Engineer: How does an antibody Fv grip a surface that mixes acids, bases and hydrophobic patches, when each charge it buries needs a partner? The target is an ArsR family transcriptional regulator from Alphaproteobacteria, possibly a single domain of it.

Target sequence: MKPTDLTELKTNANVMAARLKMMSHPERLLMLCRMDEGEVSVTELVALTGLSQSSVSQHLAMLREEGVVTIRGEAQTRYYSLKDNVVRQIIHALCDICENSCE

Starting design: VH: QVQLQQSGAELVRPGTSVKMSCKAAGYVSVTNVIGWIKQRPGHGLEWIGDINLDYGTTNYNEKFKVKATLTADTSSVTAYMQLSSLTSEDSAIYYCTRIRRGSLAYWGQGTLVTVSA VL: DIVMTQSPSSLAMSVGQKVTLSCKSSQSVYSDNQNVNLLAWYQQKPGQSPKMLVYFADYRHSGVPDRFIGSGSGTDFTLTISSVQAEDLADYFCQQSLGGRMTFGAGTKLELK

This is the structural model for those sequences.
């Protein structure tokens, strides 16, 4: 492995910073942890976070626009899942650092 | 300390029912799903189904949908499984598990059910 | 249902040897929505409950020694024990959970030669 020139290093840093920014909101982090467990409905995320449905939907739209989560429709229900493996690995690393505090 | 505590062994007769418990107290998580697994000597592992302790929603293996009934008591954070119309094929060790990320992350000690005439 | 086929059914090894266990699924266990393979490995010693070693095909569960290495994708998966220790003698099972429906392989028994 290895970054070879400064341009590539700076590009990688920008991508990582954008992913960390997506995770830097307490309720978004909670939703990401839940979506890491498997697909989940907006209704369940509302119950988990205590936010309004419109606020949850805005967070999910942000995460989807950045490619962090994906959506699947089934009948009248939309389900969200965590798709970005970089974000997933960051979540798991945080658990390791905090001695499984994310459990 | 044990994260999942299962009820004790059962010796029962054919045609009867048995209900076992799995207490998960002490957990804090974004999901609280308990799965149930059957193990007979020489027959490997079989997934029976799972139940969400927060909502009471269930997901059954079709093979066990008539045999097993999964319930939960959210106040005591306890999952239950009832097996009906017992036969010798139901003699097994039954595990409850804590499901994380689609996998069986933590396992109870097992409940031995022996069905004997 | 997705059929999980493990090989070999049993294996006798000496301490320090490298062990490779195979698990093959009848169809892909890759989840497009989650971008992971929904494949886990478990160890079960006599008289004990199973213990998870690996999930998402190659993520090692917390507390599992580094010698346990999961790999593979799609339909072909491997659990490698890089240097077998005496305490690793057990039954090993693979399991898939695509679509929320779980099936297990029949297991591989690892024995002391």
């Amino acid at each position: 492995m290895k970054p070879t020139d400064l341009t590539e290093l700076k590009t990688n840093a920008n991508v990582m910073a954008a992913r960390l920014k997506m995770m830097s909101h307490p309720e978004r982090l909670l939703m990401l942890c839940r979506m890491d467990e498997g697909e989940v409905s907006v209704t369940e995320l509302v119950a988990l976070t205590g936010l309004s449905q419109s606020s949850v939907s805005q967070h999910l739209a942000m995460l989807r626009e950045e490619g962090v989560v994906t959506i699947r429709g089934e009948a009248q229900t939309r389900y969200y899942s965590l798709k970005d493996n970089v974000v997933r690995q960051i979540i798991h690393a945080l658990c390791d650092i905090c001695e499984n505090s994310c459990e | 300390q044990v994260q999942l505590q299962q009820s004790g062994a059962e010796l029962v007769r054919p045609g009867t029912s048995v209900k076992m418990s799995c207490k998960a107290a002490g957990y804090v998580s974004v999901t609280n799903v308990i799965g149930w697994i059957k193990q007979r000597p020489g027959h490997g592992l079989e997934w029976i189904g799972d139940i969400n302790l927060d909502y009471g929603t269930t997901n059954y293996n079709e093979k066990f949908k008539v045999k097993a009934t999964l319930t939960a008591d959210t106040s005591s954070v306890t999952a239950y499984m009832q097996l009906s119309s017992l036969t010798s094929e139901d003699s097994a060790i039954y595990y409850c598990t804590r499901i994380r990320r689609g996998s069986l992350a933590y396992w109870g000690q097992g409940t031995l059910v022996t069905v004997s005439a | 249902d997705i059929v999980m086929t493990q090989s070999p059914s049993s294996l006798a090894m000496s301490v320090g040897q490298k062990v490779t266990l195979s698990c093959k699924s009848s169809q892909s266990v890759y989840s497009d929505n989650q971008n992971v393979n929904l494949l886990a490995w478990y160890q079960q010693k006599p008289g004990q409950s199973p213990k998870m070693l690996v999930y998402f095909a190659d993520y090692r569960h917390s507390g599992v020694p580094d010698r346990f290495i999961g790999s593979g994708s799609g339909t072909d998966f491997t659990l490698t024990i890089s240097s077998v220790q005496a305490e690793d003698l057990a039954d090993y099972f693979c399991q898939q959970s695509l679509g929320g429906r779980m099936t297990f392989g029949a297991g591989t028994k690892l024995e002391l030669k």

Analyst: The structures and outcomes here are computed rather than measured, and judged at the interface. H: and L: mark the binder's heavy and light chains, each numbered sequentially; residues without a prefix are the target's.

The site is mostly helical. Initially, the heavy chain meets L30, C33, R34, L48 and the acids D36, E37 and E44, while the light chain covers T70, K83, N85, R88 and Q89. Both reach H92.

Engineer: What does H:T31R/L:D32E do?

Analyst: It gives a better predicted binder and becomes the baseline. In CDR-H1, H:R31 lies against R34 and E37, as threonine did. Its positive charge may suit E37, though it also comes close to the like charge of R34. L:E32 only grazes K83, like the aspartate before it. Neither replacement can be credited alone.

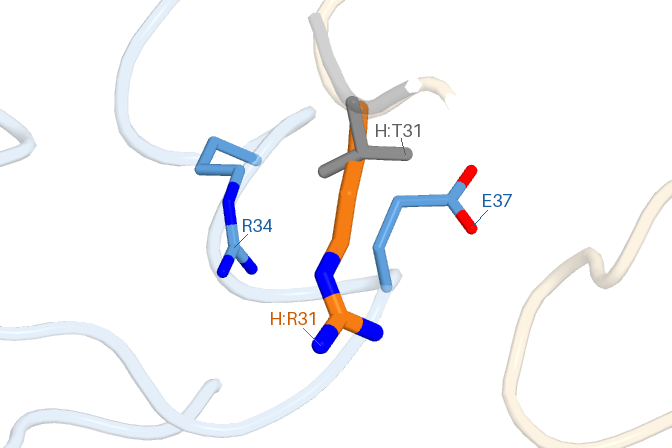
H:T31R beside R34 and E37, with the old side chain gray, the new one orange and target residues blue. Each close-up shows one of several predicted models, with close polar atoms joined by dashes; the text follows the consensus of the predictions, so the two can differ.

Engineer: How about H:V30S/L:V36Y?

Analyst: That design comes out far behind in the prediction, with no reliable pose. H:V30 rests on L30, C33, R34 and L48, a largely hydrophobic patch that a small, polar serine probably covers poorly. In CDR-L1, L:V36 sits against R88, where tyrosine may be too bulky.

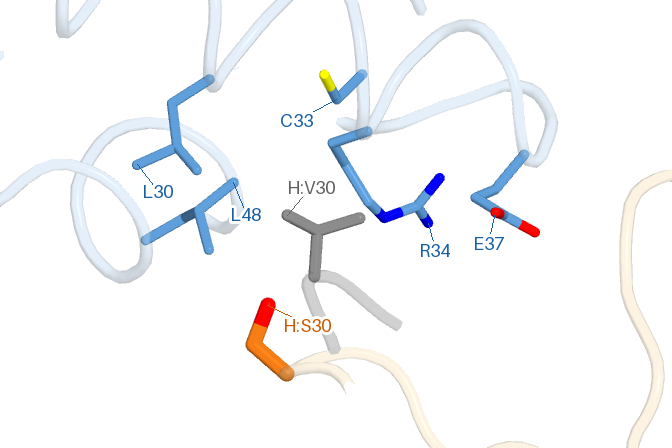
H:V30S laid onto the earlier pose, with L30, C33, R34, E37 and L48.

Engineer: And H:I99D/L:N35R?

Analyst: It is predicted to diminish binding sharply, leaving the placement uncertain. H:I99 in CDR-H3 only brushes E37, but aspartate would put an acid near an acid. L:N35 hydrogen-bonds to the backbone of K83 and, through its own backbone, to N85. Arginine may disturb that fit and repel K83.

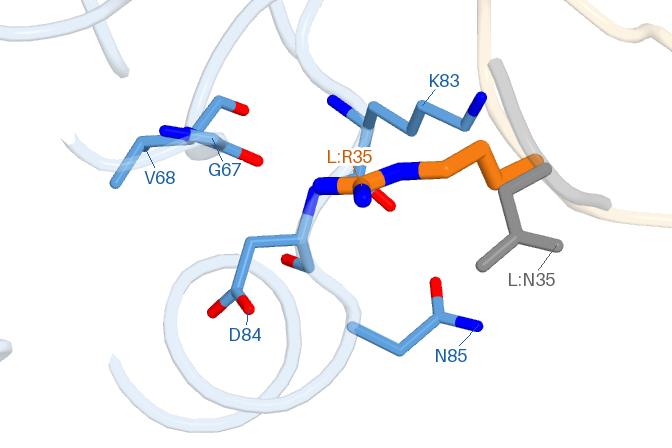
L:N35R overlaid on the earlier pose, near K83, D84 and N85.

Engineer: Next is H:R100K/L:Q34R/L:V36I.

Analyst: A much poorer predicted binder, without a dependable pose. H:R100 forms a salt bridge with E37, and lysine keeps the charge but may not match the geometry. The backbone of L:Q34 bonds to R88, so arginine there could bring like charges together. Isoleucine adds bulk beside that same target residue. Any of these could be responsible.

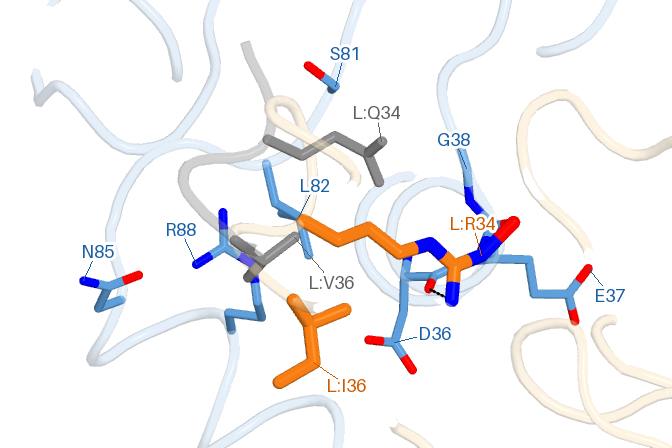
L:Q34R and L:V36I, with D36, N85 and R88.

Engineer: What happens with H:I99T/H:R101L/L:Y59D?

Analyst: The combination is predicted to be very harmful, and no convincing complex emerges. H:R101 makes a salt bridge with D36, a hydrogen bond to H92 and a backbone bond to E37. Leucine cannot supply those side-chain bonds. Aspartate also removes the CDR-L2 ring lying on R88, Q89 and H92, whereas H:I99 has little contact to lose.

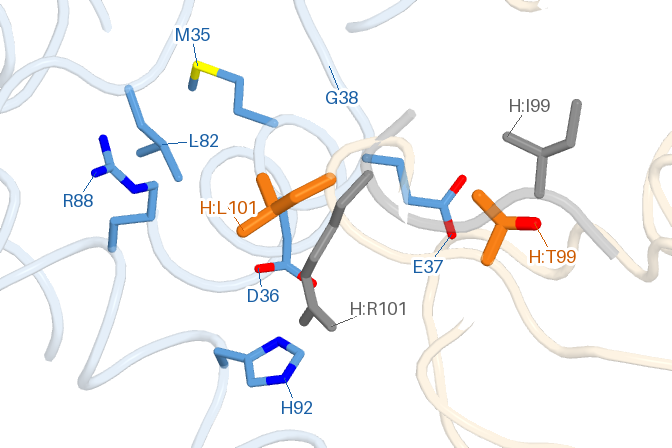
H:R101L and H:I99T, with D36, E37 and H92.

Engineer: Where does H:R31K/H:G102P/L:N33Q land?

Analyst: Far behind in the prediction, with its pose unresolved. Lysine preserves the charge beside R34 and E37. H:G102 hardly touches E37, but proline could constrain CDR-H3 right next to H:R101. L:N33 bonds to T70 through its backbone, which glutamine retains, so the contacts identify no clear cause.

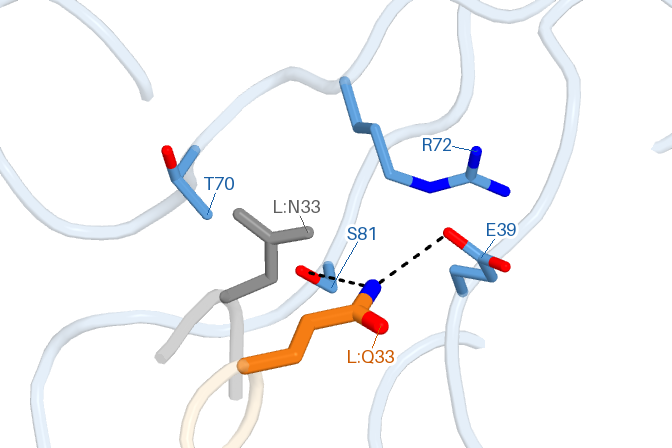
L:N33Q, with E39, T70, R72 and S81.

Engineer: What about H:R31W/L:Y55L?

Analyst: Predicted binding drops steeply, and there is no trustworthy pose. Tryptophan puts a large, uncharged ring system next to R34 and E37. L:Y55, a framework residue, both leans on H92 and hydrogen-bonds to it; leucine offers neither the ring nor the hydroxyl.

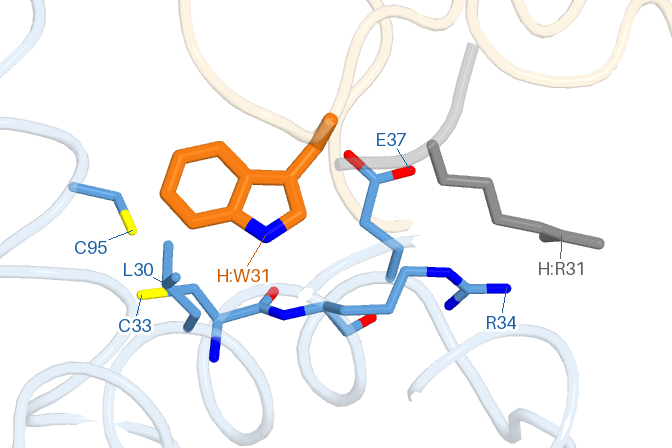
H:R31W, with C33, R34 and E37.

Engineer: And H:Y55F/L:S31N/L:D58I?

Analyst: These are predicted to boost binding, and the baseline takes them all. In CDR-H2, H:F55 keeps tyrosine's contact with E44 and adds A47, while H:V30 loses touch with L30. A ring without a hydroxyl plausibly suits alanine's methyl group. Neither light-chain position contacts the target consistently, before or after, though indirect effects remain possible.

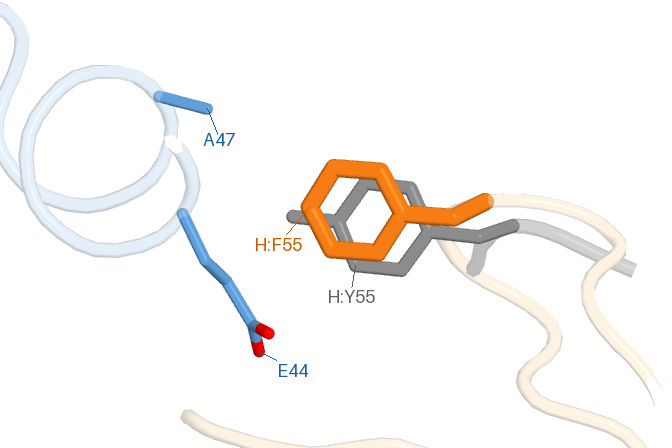
H:Y55F beside E44 and A47.

Engineer: How does H:Y106R/L:Q34I fare?

Analyst: It is a far poorer predicted binder, with no settled placement. H:Y106 only skims E99, and a nearby acid does not guarantee arginine a salt bridge. Branched isoleucine might shift the backbone through which L:Q34 holds R88, but that is conjecture.

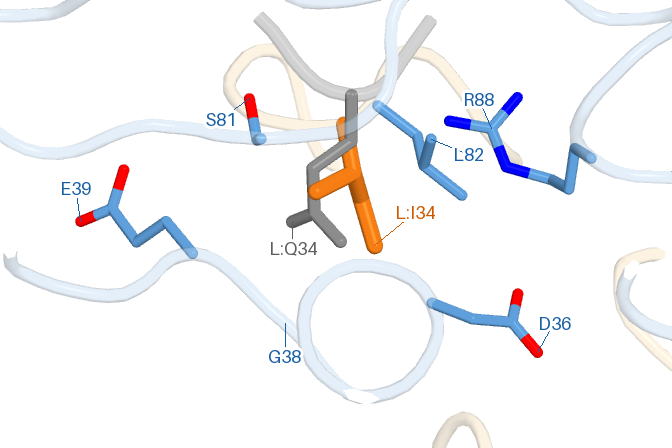
L:Q34I, with D36, S81, L82 and R88.

Engineer: What of H:G102Q/L:L98I?

Analyst: The pair comes out ahead in the prediction and is carried forward. H:Q102 lightly touches E37 and G38, where glycine grazed only E37. In CDR-L3, neither leucine nor isoleucine keeps a stable hold on the target. Such faint contacts do not explain the gain.

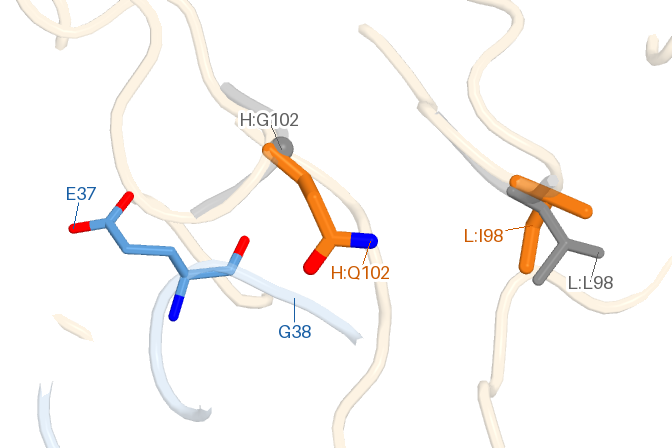
H:G102Q and L:L98I, with E37 and G38.

Engineer: Now H:R101K/L:N35D/L:V36A.

Analyst: That is predicted to diminish binding greatly, and the pose becomes unreliable. Lysine stays positive but lacks the broad guanidinium group that may let H:R101 span D36 and H92. Aspartate loses the amide donor that L:N35 can offer the K83 backbone, and alanine leaves less surface against R88. Similar-looking side chains can bond quite differently.

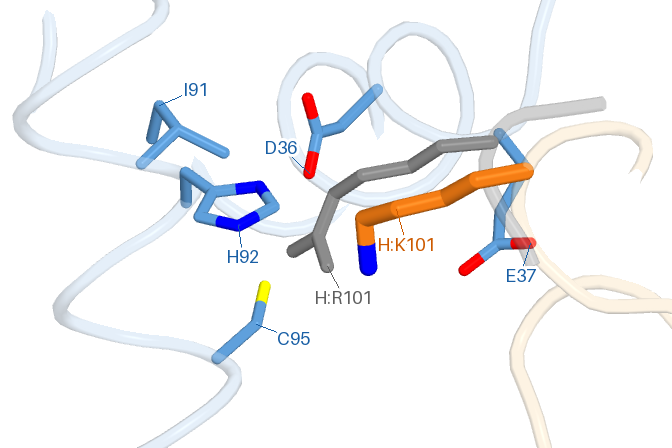
H:R101K, with D36, E37 and H92.

Engineer: What does L:Y55F/L:F56Y do?

Analyst: It is predicted to be harmless, with about the same result, so the baseline stays. L:F55 still rests on H92 but loses the hydrogen bond. L:Y56 keeps R88, gives up H92 and bonds to the backbone of D36. H:Q102 also settles against E37 and G38. The gains may offset the losses.

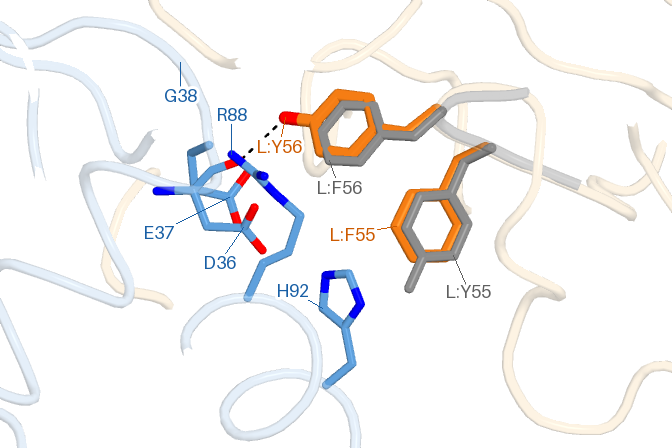
L:F56Y and L:Y55F, with D36, R88 and H92.

Engineer: And L:V36D/L:Y55S?

Analyst: This design falls far behind in the prediction. L:D36 does form a salt bridge with R88, but L:S55 no longer reaches H92. Elsewhere, H:R101 gains a salt bridge with D96, L:N33 trades T70 for E39 and R72, and L:N35 lets go of K83. The new charge pairs apparently cannot make up for the lost ring and rearranged CDR-L1 contacts.

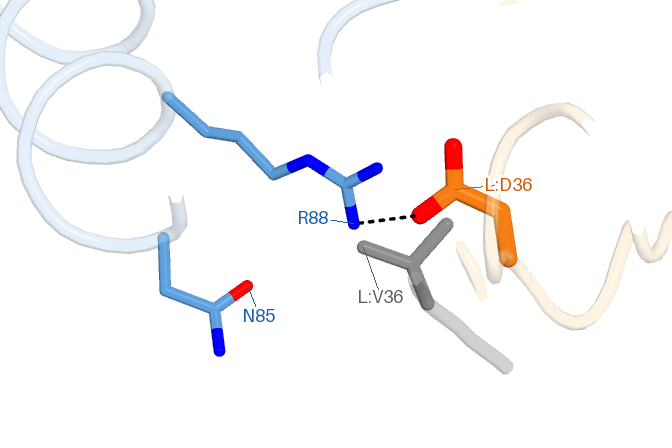
L:V36D beside N85 and R88.

Engineer: How about H:R101P/L:F56L?

Analyst: The pair is predicted to be severely harmful and yields no credible pose. Proline removes the side chain linking D36 and H92, and it lacks a backbone NH to donate. Leucine replaces the flat ring that L:F56 lays against R88 and H92. Both chains probably lose part of their hold on that histidine.

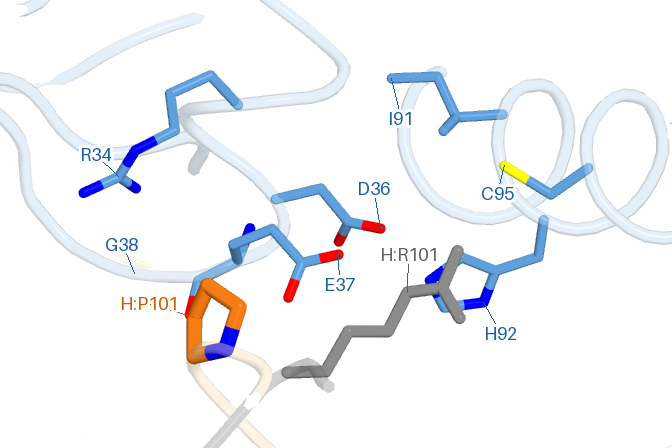
H:R101P superposed on the earlier pose, with D36, E37 and H92.

Engineer: What happens with H:V30F/H:R101H/L:Y55N?

Analyst: The result is a much poorer predicted binder. H:F30 keeps C33, R34 and L48 and adds E37. H:H101 retains its backbone bond to E37, but the salt bridge with D36 becomes a hydrogen bond, and its bond to H92 disappears. L:N55 and L:Y59 both lose H92, and L:N35 loses its bond to K83. The weaker network around D36 and H92 likely outweighs any extra packing.

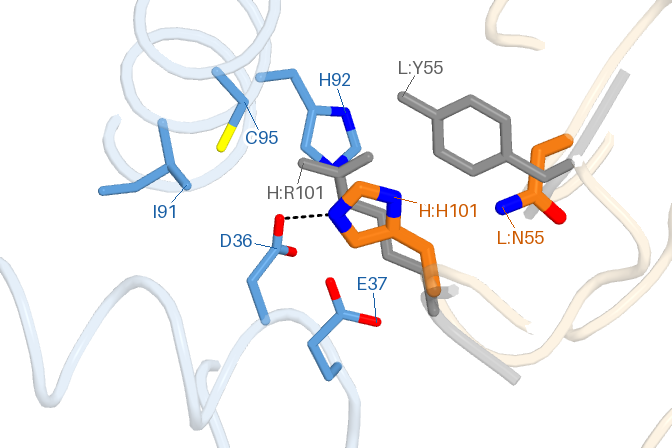
H:R101H and L:Y55N, with D36, E37 and H92.

Engineer: And H:Y106S/L:N35Y?

Analyst: It comes out behind in the prediction. H:S106 loses the faint contact with E99. L:Y35 still lies against K83, but asparagine's hydrogen bonds to K83 and N85 are gone, although L:Y59 picks up one to N85. Those lost bonds are a plausible cause.

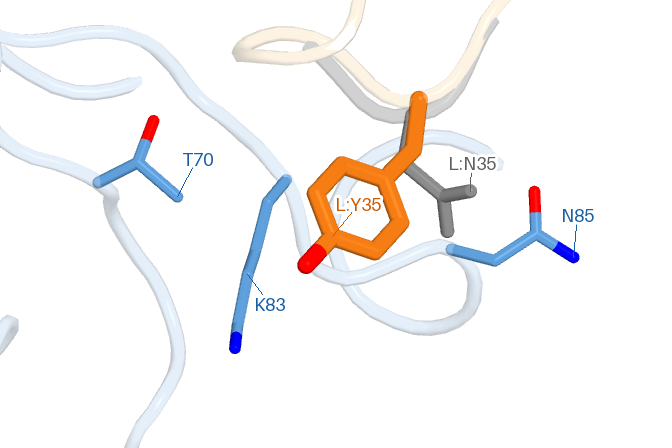
L:N35Y, with T70, K83 and N85.

Engineer: Which design is best overall?

Analyst: The one combining H:T31R/H:Y55F/H:G102Q with L:S31N/L:D32E/L:D58I/L:L98I. It is a far better predicted binder than the start, with a confidently modelled interface.

Final design: VH: QVQLQQSGAELVRPGTSVKMSCKAAGYVSVRNVIGWIKQRPGHGLEWIGDINLDFGTTNYNEKFKVKATLTADTSSVTAYMQLSSLTSEDSAIYYCTRIRRQSLAYWGQGTLVTVSA VL: DIVMTQSPSSLAMSVGQKVTLSCKSSQSVYNENQNVNLLAWYQQKPGQSPKMLVYFAIYRHSGVPDRFIGSGSGTDFTLTISSVQAEDLADYFCQQSIGGRMTFGAGTKLELK

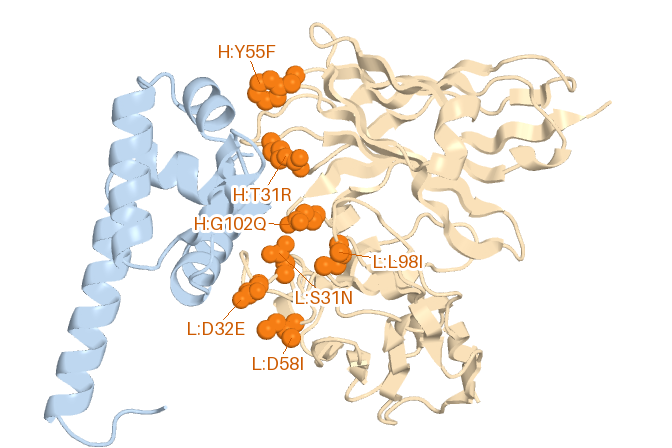
The whole final complex, with the target pale blue, the binder pale orange and side chains that differ from the start as orange spheres.

Engineer: So what does this target want?

Analyst: The predictions favor arginines facing its acids: H:R100 toward E37 and E99, and H:R101 between D36 and H92. They favor aromatic rings at L:55, L:56 and L:59, around R88, Q89 and H92, with some freedom in hydroxyl placement. Compact valines suit H:30, against C33, R34 and L48, and L:36, against R88. CDR-L1 needs its backbone bonds to T70, N85 and R88, with asparagine at L:35 for K83.

The gains accompany changes around that core, including H:R31 near E37 and H:F55 on E44 and A47. Because replacements always come in groups, each preference is an inference. Still, the predictions argue against replacing the CDR-H3 arginines, even with lysine, removing the rings around H92, or altering L:33 through L:36, even to gain a salt bridge.